A nanobody against a tRNA-uridine aminocarboxypropyltransferase

The target, tRNA-uridine aminocarboxypropyltransferase from the PVC group: MSASHPPTIIVVHPKERKSKCTVQPLRQRDDFVFWKFPRKESEKLTSYVRLGMGGPEISRADAEQGLLVLDGTWRLAEKMEADYQELPVRSLPVWETAYPRVSKQFEDPTAGLATIEAIFIAYHLMGYETEGLLDGYYWADEFLKRNQERLALSE

The starting nanobody, numbered sequentially along its chain: QVQLVESGGGSVQAGGSLRLSCAASGNLSDFYIMGWFRQGPGKEREGVASIYIRVGLTYYTDSVKGRFTISQDNAKNTIYLQMNSLKPEDTAMYFCAGRRKDDDDSSPYLGLNYWGRGTQVTVSS

In silico complex, binder last:
Amino acid sequence: MSASHPPTIIVVHPKERKSKCTVQPLRQRDDFVFWKFPRKESEKLTSYVRLGMGGPEISRADAEQGLLVLDGTWRLAEKMEADYQELPVRSLPVWETAYPRVSKQFEDPTAGLATIEAIFIAYHLMGYETEGLLDGYYWADEFLKRNQERLALSE
Amino acid sequence: QVQLVESGGGSVQAGGSLRLSCAASGNLSDFYIMGWFRQGPGKEREGVASIYIRVGLTYYTDSVKGRFTISQDNAKNTIYLQMNSLKPEDTAMYFCAGRRKDDDDSSPYLGLNYWGRGTQVTVSS
Repeated sequence: MSASHPPTIIVVHPKERKSKCTVQPLRQRDDFVFWKFPRKESEKLTSYVRLGMGGPEISRADAEQGLLVLDGTWRLAEKMEADYQELPVRSLPVWETAYPRVSKQFEDPTAGLATIEAIFIAYHLMGYETEGLLDGYYWADEFLKRNQERLALSE
Repeated sequence: QVQLVESGGGSVQAGGSLRLSCAASGNLSDFYIMGWFRQGPGKEREGVASIYIRVGLTYYTDSVKGRFTISQDNAKNTIYLQMNSLKPEDTAMYFCAGRRKDDDDSSPYLGLNYWGRGTQVTVSS
């Protein structure tokens, strides 16, 4: 457990392909805990917020809370959401992804974040240490470049 | 292409009520999440309330909890925002927005990809 916040919990659906999973490098870190979905215990998490859509934006007001993240596509995450519905939800502001998933048929400028990008933004806004977080992310430099104005304004 | 059209805005005195509607031109069940956002003069846009369409879970920003209620009517392909006990600080342009379900490559951290043009709410003291 880190000195400044509870460990980040990443819930992984068994059908999520490892080759698409941007958070695999985090398995080596002591401040991340990976849970397989589904969990059998009725464990109740306290002092955690869930990263998602539609809730209040995550901020430094959440700094004492742990972060729970659902790793998977919207379809897989939709199946997991019910198990964590008691957690407060926090959303992210609009940042630009560097993760390539654009079909040759169209480009979506509002394309969503990769899971590691979402975690980085959440950490940045919560005031968590982000050093080393993107080390295993192939698109890290492009992601940081595309969002450099946003990073500068969040000081 | 799906369109979101807000209605129900207007002027009201503090303490009053308004009900906003957001009609979708397609099936509401095609959305993963929908919600209401607002932008006051000189302010950034902020989330107000949201609803996960399939499971019915709702979320509210702290400043509106207990006063605002988001709901859905799938037969009419519409979501609502019931706004009670309105305050001057609720004055803003209110936008309906949503994220439609995509192929397996979509992630739950995608931005909202459908936005209405907004409806003005003005609360006078």

Every structure and outcome here is a computer prediction, and none has been measured in the lab.

Mutant 1. We begin in the nanobody's CDR3, changing Ser107 to Tyr, Leu110 to Glu and Asn113 to Ala. Ser107 hydrogen-bonds to the backbone of target Leu113, Leu110 rests on target Gly112, and Asn113 grazes target Thr110. The mutant is predicted to bind more weakly, with no reliable placement on the target. A bulky ring or a new charge may fit poorly against this target loop. The starting design remains the current lead.

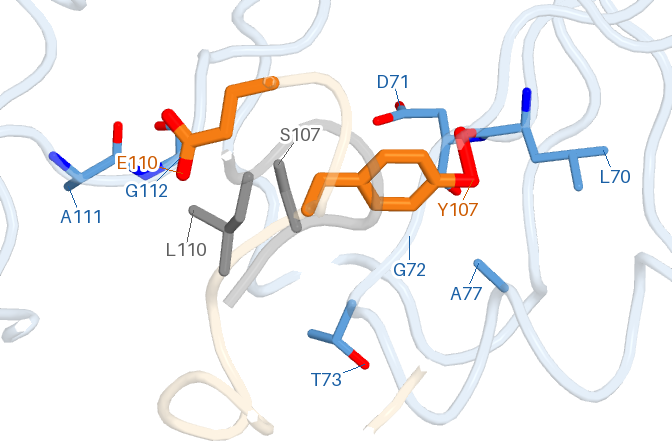
Ser107 to Tyr and Leu110 to Glu near target Gly72, Ala77 and Gly112, with old side chains gray, new ones orange and target residues blue. The close-ups each come from a single predicted structure, whose polar contacts are dashed; the description keeps to bonds found in a majority of the models.

Mutant 2. In CDR2, Ser50, which only brushes target Gly54, becomes Leu. Predicted binding is weaker, and the complex has no dependable structure. Since this substitution stands alone, we can suspect there is too little room for a branched side chain beside the target's backbone.

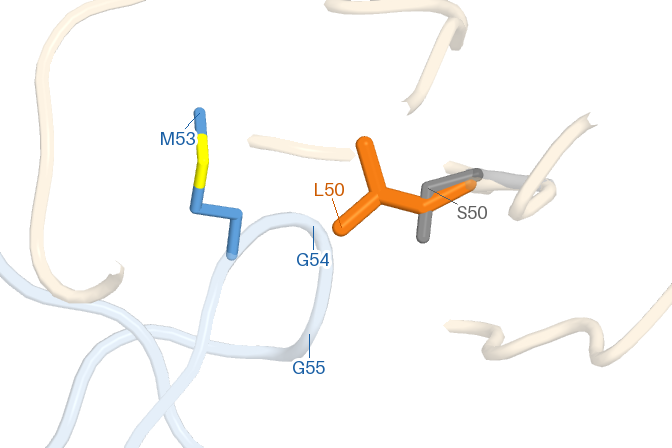
Ser50 to Leu, overlaid on the current lead's pose, beside target Met53, Gly54 and Gly55.

Mutant 3. Now we change Tyr59 to Ser in CDR2, and Arg99 to Tyr and Pro108 to Trp in CDR3. Tyr59 lies against target Val89, Arg99 skims target Thr110, and Pro108 nestles against target Trp74 and Ala77. This one is predicted to bind more weakly, and its position is uncertain. Tryptophan could overfill the proline's niche, though any of the three might be responsible.

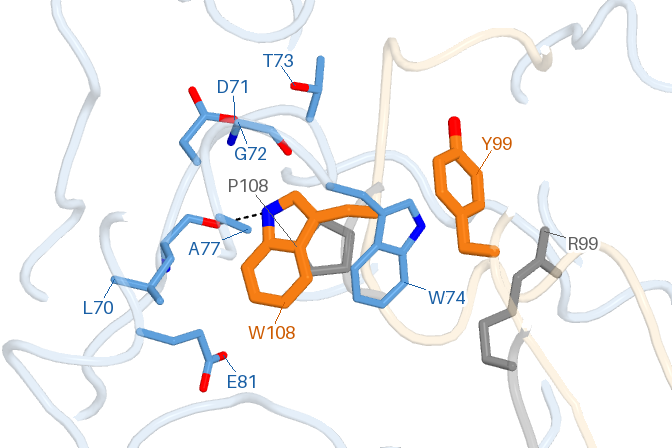
Pro108 to Trp and Arg99 to Tyr, with target Thr73, Trp74 and Ala77.

Mutant 4. Next come Arg99 to Lys and Gly111 to Arg. Both original residues lightly touch target Thr110, and Gly111 also approaches target Met53 and Gly112. The prediction is for weaker binding, again without a trustworthy arrangement. Such faint starting contacts do little to explain it.

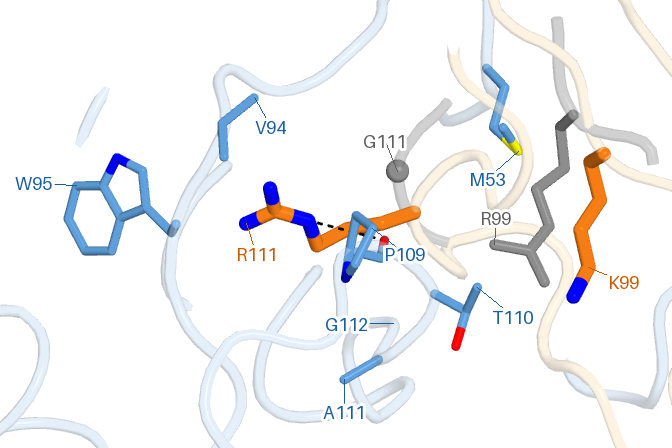
Gly111 to Arg and Arg99 to Lys, with target Met53, Val94 and Thr110.

Mutant 5. We return to Ser50, at the edge of target Gly54, and make it Ala. The mutant is predicted to bind about as tightly as the current lead, which we keep. Alanine brushes target Met53 and Gly54, while nanobody Leu110 picks up target Leu92. Taken with the leucine result, this suggests that small size matters more here than the hydroxyl.

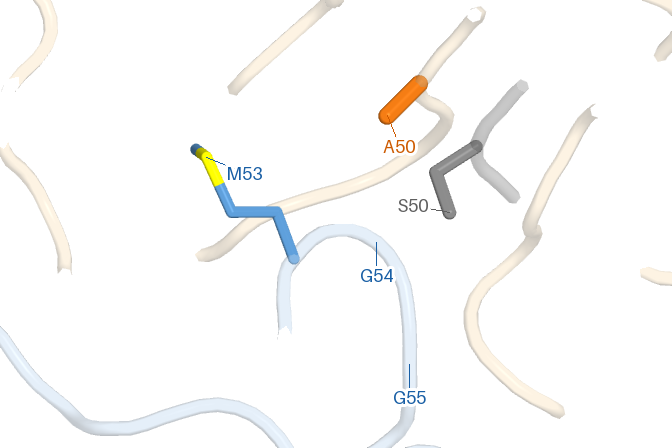
Ser50 to Ala beside target Met53, Gly54 and Gly55.

Mutant 6. Here we make Tyr32 to Phe in CDR1, with Asp102 to Ile and Leu112 to Val in CDR3. Tyr32 lies across target Trp74, Glu78 and Glu81, hydrogen-bonding to the last. Asp102 grazes target Arg75, and Leu112 leans on target Met53. Binding is predicted to weaken, and no convincing complex emerges. Phenylalanine lacks the hydroxyl for Glu81 and valine has less reach toward Met53, so either could contribute.

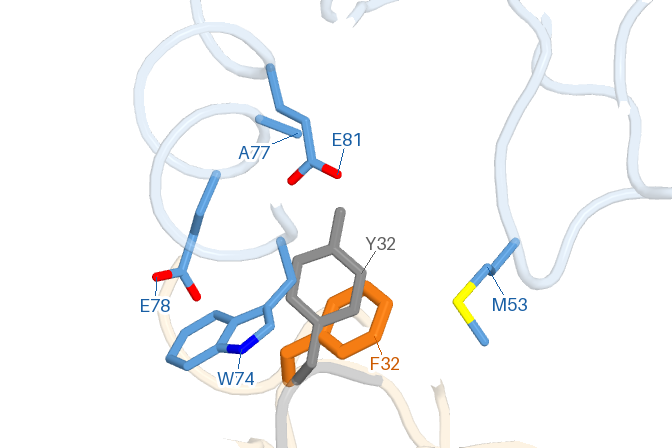
Tyr32 to Phe, overlaid on the current lead's pose, with target Trp74, Glu78 and Glu81.

Mutant 7. Take two CDR3 neighbors, Leu110 to Gly and Gly111 to Tyr. The leucine sits on target Gly112, and the glycine has only glancing contact with target Met53, Thr110 and Gly112. This pair is predicted to bind more tightly and becomes the current lead. Tyr111 packs against target Val94, Trp95 and Thr110 and hydrogen-bonds to the Trp95 backbone, while Gly110 makes only light contacts. The ring probably covers a largely nonpolar patch, perhaps helped by the glycine's flexibility.

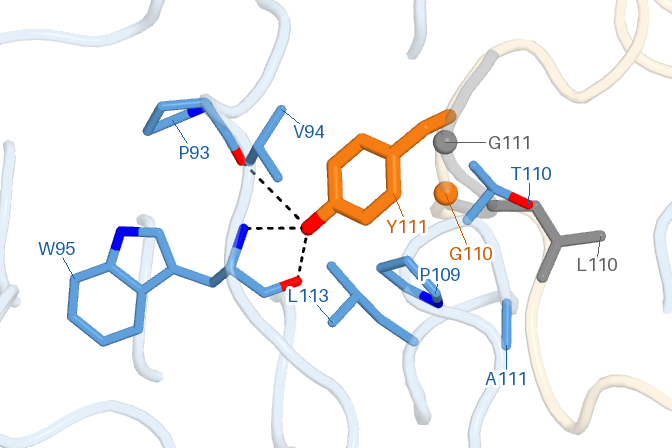
Gly111 to Tyr and Leu110 to Gly, with target Val94, Trp95 and Thr110.

Mutant 8. On that background we try Tyr52 to Phe in CDR2 and Asp102 to Leu. Tyr52 hydrogen-bonds to the backbone of target Met53 and rests on target Glu81, while Asp102 skims target Trp74 and Arg75. The mutant is predicted to bind more weakly. Phe52 keeps the packing but loses the hydrogen bond, and Leu102 finds target Phe106. The new contacts apparently cannot repay the missing hydroxyl, the missing charge, or both.

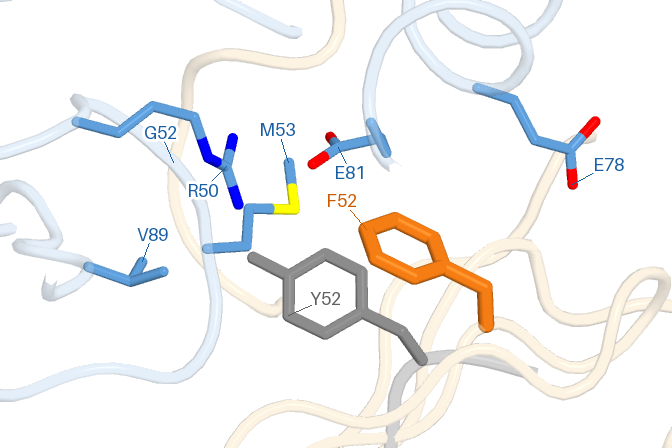
Tyr52 to Phe, with target Gly52, Met53 and Glu81.

Mutant 9. Asp102 to Leu now comes with Arg99 to Ser. Asp102 still only skims the target, but in the current lead Arg99 presses against target Met53 and Trp74 and hydrogen-bonds to the backbone of target Thr110. Weaker binding is predicted. Ser99 scarcely reaches Met53, and nanobody Lys101 loses its salt bridge to target Glu78, although Leu102 gains target Phe106 and Glu107, among other new contacts. Serine is plausibly too short to do the arginine's bridging work.

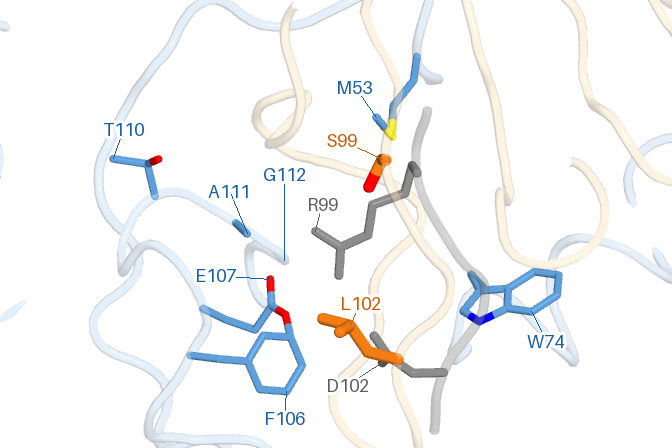
Asp102 to Leu and Arg99 to Ser, with target Met53, Trp74, Phe106 and Thr110.

Mutant 10. Consider Tyr32 to Glu with Tyr59 to Phe. Tyr32 spans target Met53, Trp74, Ala77, Glu78 and Glu81, keeping its hydrogen bond, and Tyr59 covers target Gly54, Gly55 and Pro56. The mutant is predicted to bind far more weakly and cannot be placed reliably. I suspect Glu32, which removes a well-packed ring and brings negative charge toward two target glutamates, but it is not tested alone.

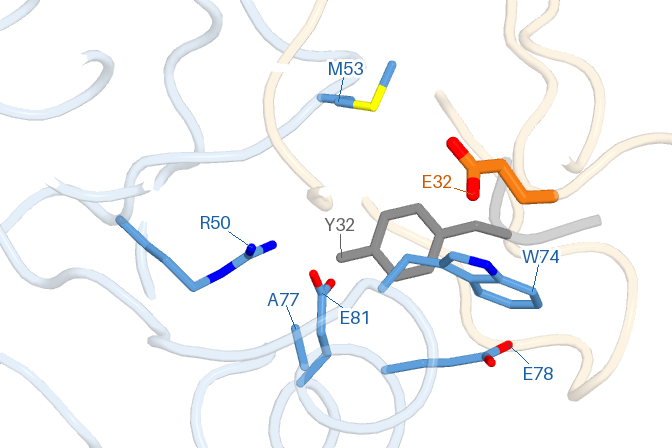
Tyr32 to Glu, with target Met53, Trp74, Glu78 and Glu81.

Mutant 11. Back in CDR3, we make Asp105 to Gly and Tyr109 to Asn. Asp105 brushes target Thr73 and Arg101. Tyr109 sits among target Leu51, Gly52, Val69, Leu113 and Ala118, hydrogen-bonding to the backbones of Leu70 and Leu113. Predicted binding weakens. Asn109 keeps Leu51, Ala118 and the Leu70 bond but loses the rest, and Gly105 grazes only Thr73. A small amide probably leaves this hydrophobic pocket underfilled.

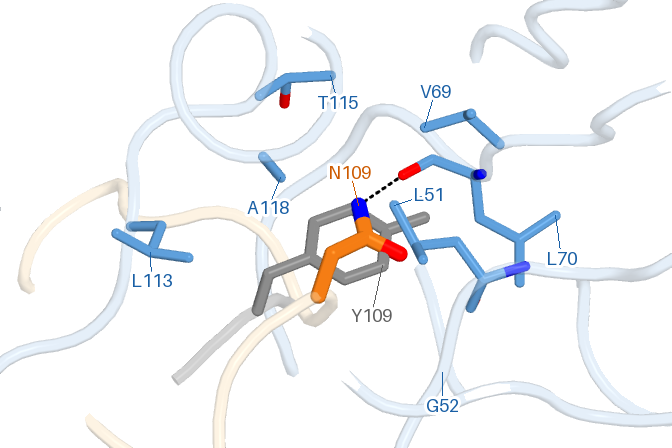
Tyr109 to Asn, with target Leu51, Val69, Leu70, Leu113 and Ala118.

Mutant 12. Ser106, a CDR3 residue that hardly touches target Gly72, becomes Ile. Predicted binding is essentially unchanged, so the current lead stays. Isoleucine does pack against target Tyr99 and Ala114, but added nonpolar contact alone seems insufficient here.

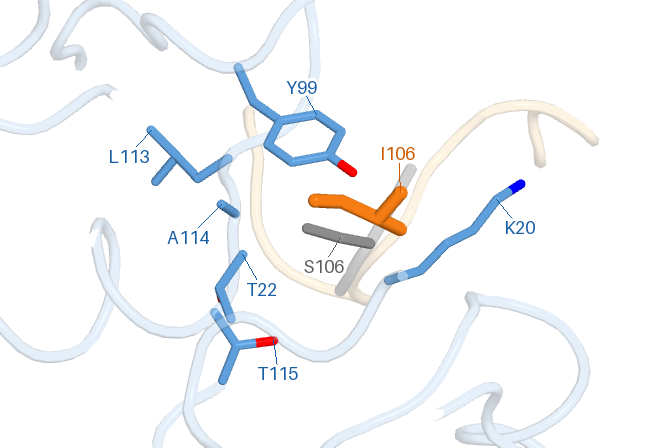
Ser106 to Ile, with target Tyr99, Leu113 and Ala114.

Mutant 13. The same Ser106, with its faint contact to target Gly72, now becomes Pro. This mutant is predicted to bind more tightly, and we carry it forward. Proline meets target Tyr99 and Ala114, just as isoleucine does. Nearby, nanobody Asp102 gains a salt bridge to target Arg101 and Asp104 a hydrogen bond to target Ser103, though nanobody Lys101 nears the like-charged target Arg75. Proline restricts the backbone, so its advantage probably lies in shaping the loop.

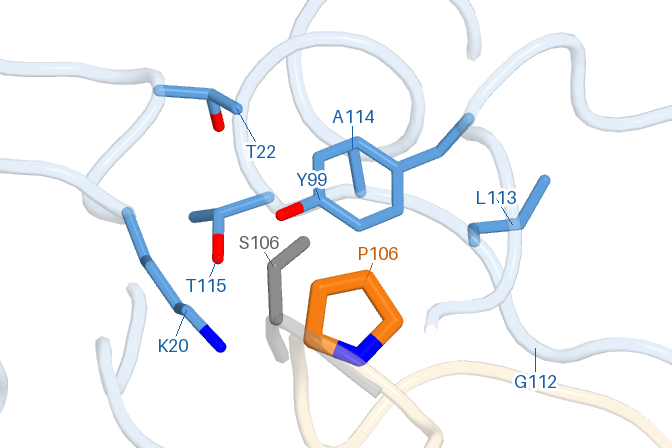
Ser106 to Pro, with target Tyr99, Leu113 and Ala114.

Mutant 14. We combine Val55 to Ser in CDR2 with Asp104 to Glu and Tyr111 to Leu. Val55 rests on target Glu81, and Asp104 hydrogen-bonds to target Ser103. Tyr111 now lies against target Pro93, Val94 and Leu113, bonding to the Pro93 and Trp95 backbones. Tighter binding is predicted, making this the current lead. Ser55 hydrogen-bonds to Glu81, and the longer Glu104 adds a salt bridge to target Arg101 and a bond to the Ser103 backbone. Leu111 gives up the tyrosine's bonds but packs on target Val94 and Thr110. Better polar pairing may explain the gain, though we cannot divide the credit.

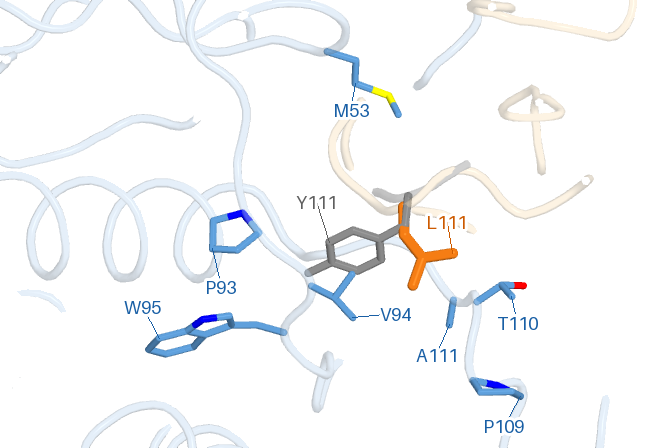
Tyr111 to Leu, with target Pro93, Val94, Trp95 and Thr110.

Mutant 15. Now Leu57 to Ala in CDR2 accompanies Ser107 to Tyr. Leu57 lies on target Glu81 and Gln85, while Ser107 bonds to the backbone of target Leu113 and fits against Ala114 and Thr115. The mutant is predicted to bind much more weakly. Ala57 only brushes Gln85, Tyr107 shifts to target Gly72 and Ala77, and nanobody Tyr32 loses its hold on Glu81. The larger ring may displace the loop while the smaller alanine loosens CDR2.

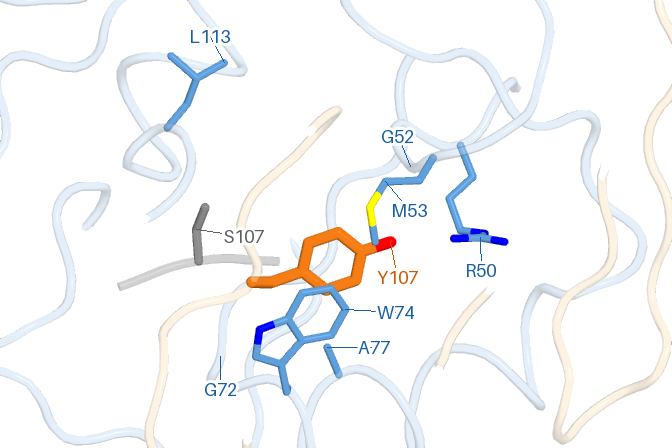
Ser107 to Tyr, with target Gly72, Ala77 and Leu113.

Mutant 16. In CDR3 we change Lys101 to Tyr. The lysine runs along target Trp74, Arg75 and Glu78, forming a salt bridge with Glu78 but sitting near the positive Arg75. Binding is predicted to be weaker. Tyrosine touches the same residues and hydrogen-bonds to Glu78, while nanobody Arg54 moves toward Arg75. The salt bridge therefore seems worth keeping despite its positive neighbor.

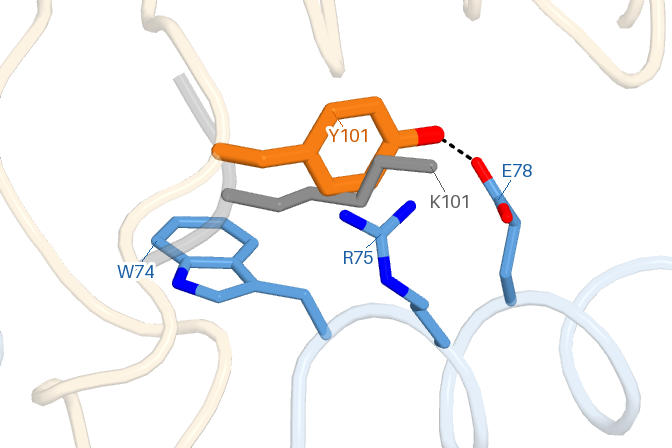
Lys101 to Tyr, with target Trp74, Arg75 and Glu78.

Mutant 17. Here Glu104 goes to Asp and Pro106 to Ser, both as in the starting design. Glu104 engages target Arg101 and Ser103, and Pro106 sits against target Tyr99, Leu113 and Ala114. The prediction is for far weaker binding. Asp104 hardly reaches Ser103, Ser106 moves to target Trp74, and nanobody residues 102 and 104 both lose their salt bridges to Arg101. Loop shape and side-chain reach probably work together here.

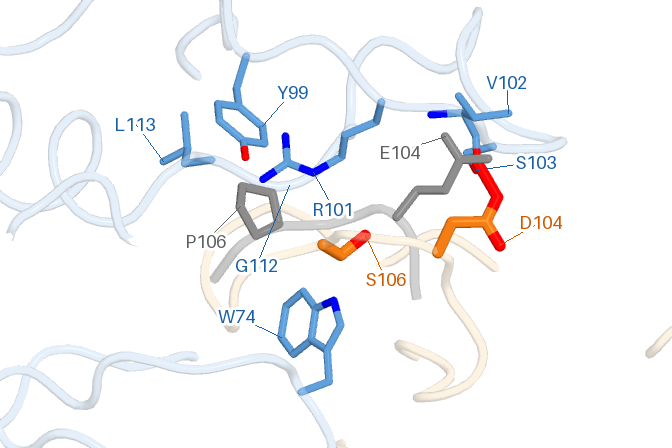
Pro106 to Ser and Glu104 to Asp, with target Trp74, Tyr99, Arg101 and Ser103.

Mutant 18. Asp103 in CDR3, which forms a salt bridge with target Arg75, becomes Asn. This mutant is predicted to bind far more weakly. Asn103 merely grazes target Trp74, and nanobody Tyr109 loses a hydrogen bond to the backbone of target Leu51. Because the two side chains are nearly the same size, the lost charge is the likely cause.

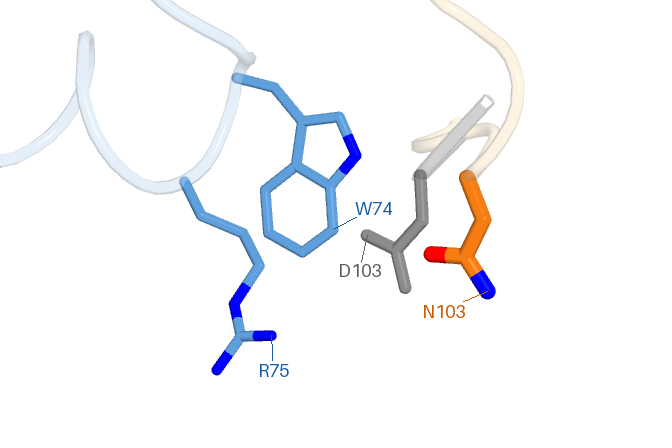
Asp103 to Asn, with target Trp74 and Arg75.

The best design overall is mutant 14, which differs from the start by Ser55, Glu104, Pro106, Gly110 and Leu111. It has a confidently modelled interface and is predicted to bind far more tightly than the starting nanobody.

Its sequence: QVQLVESGGGSVQAGGSLRLSCAASGNLSDFYIMGWFRQGPGKEREGVASIYIRSGLTYYTDSVKGRFTISQDNAKNTIYLQMNSLKPEDTAMYFCAGRRKDDEDPSPYGLLNYWGRGTQVTVSS

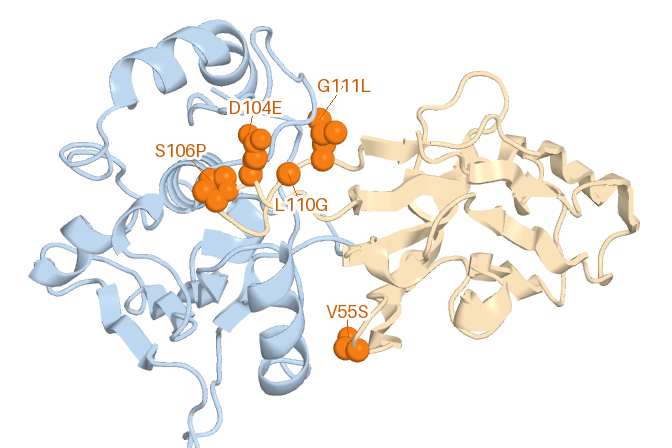
The whole final complex, with the target pale blue, the nanobody pale orange and side chains that differ from the start as orange spheres.

So what does this target want? The predictions favor a CDR3 shaped by Pro106, with Asp103 facing target Arg75, Glu104 reaching target Arg101 and Ser103, and Lys101 paired with target Glu78. They favor Tyr109 in the pocket formed by target Leu51, Val69, Leu113 and Ala118, and Leu or Tyr at 111, beside Gly110, to cover target Val94. Around target Met53, Trp74 and Glu81, they favor keeping the nanobody's Tyr32, Tyr52 and long Arg99, with Ser55 adding a hydrogen bond.

They argue against bulk at nanobody positions 50, 107 and 108, negative charge at 32, and neutralizing 101 or 103. The evidence is cleanest at 50, 101, 103 and 106, where single substitutions are tested. The other preferences are inferred from contacts and combined substitutions.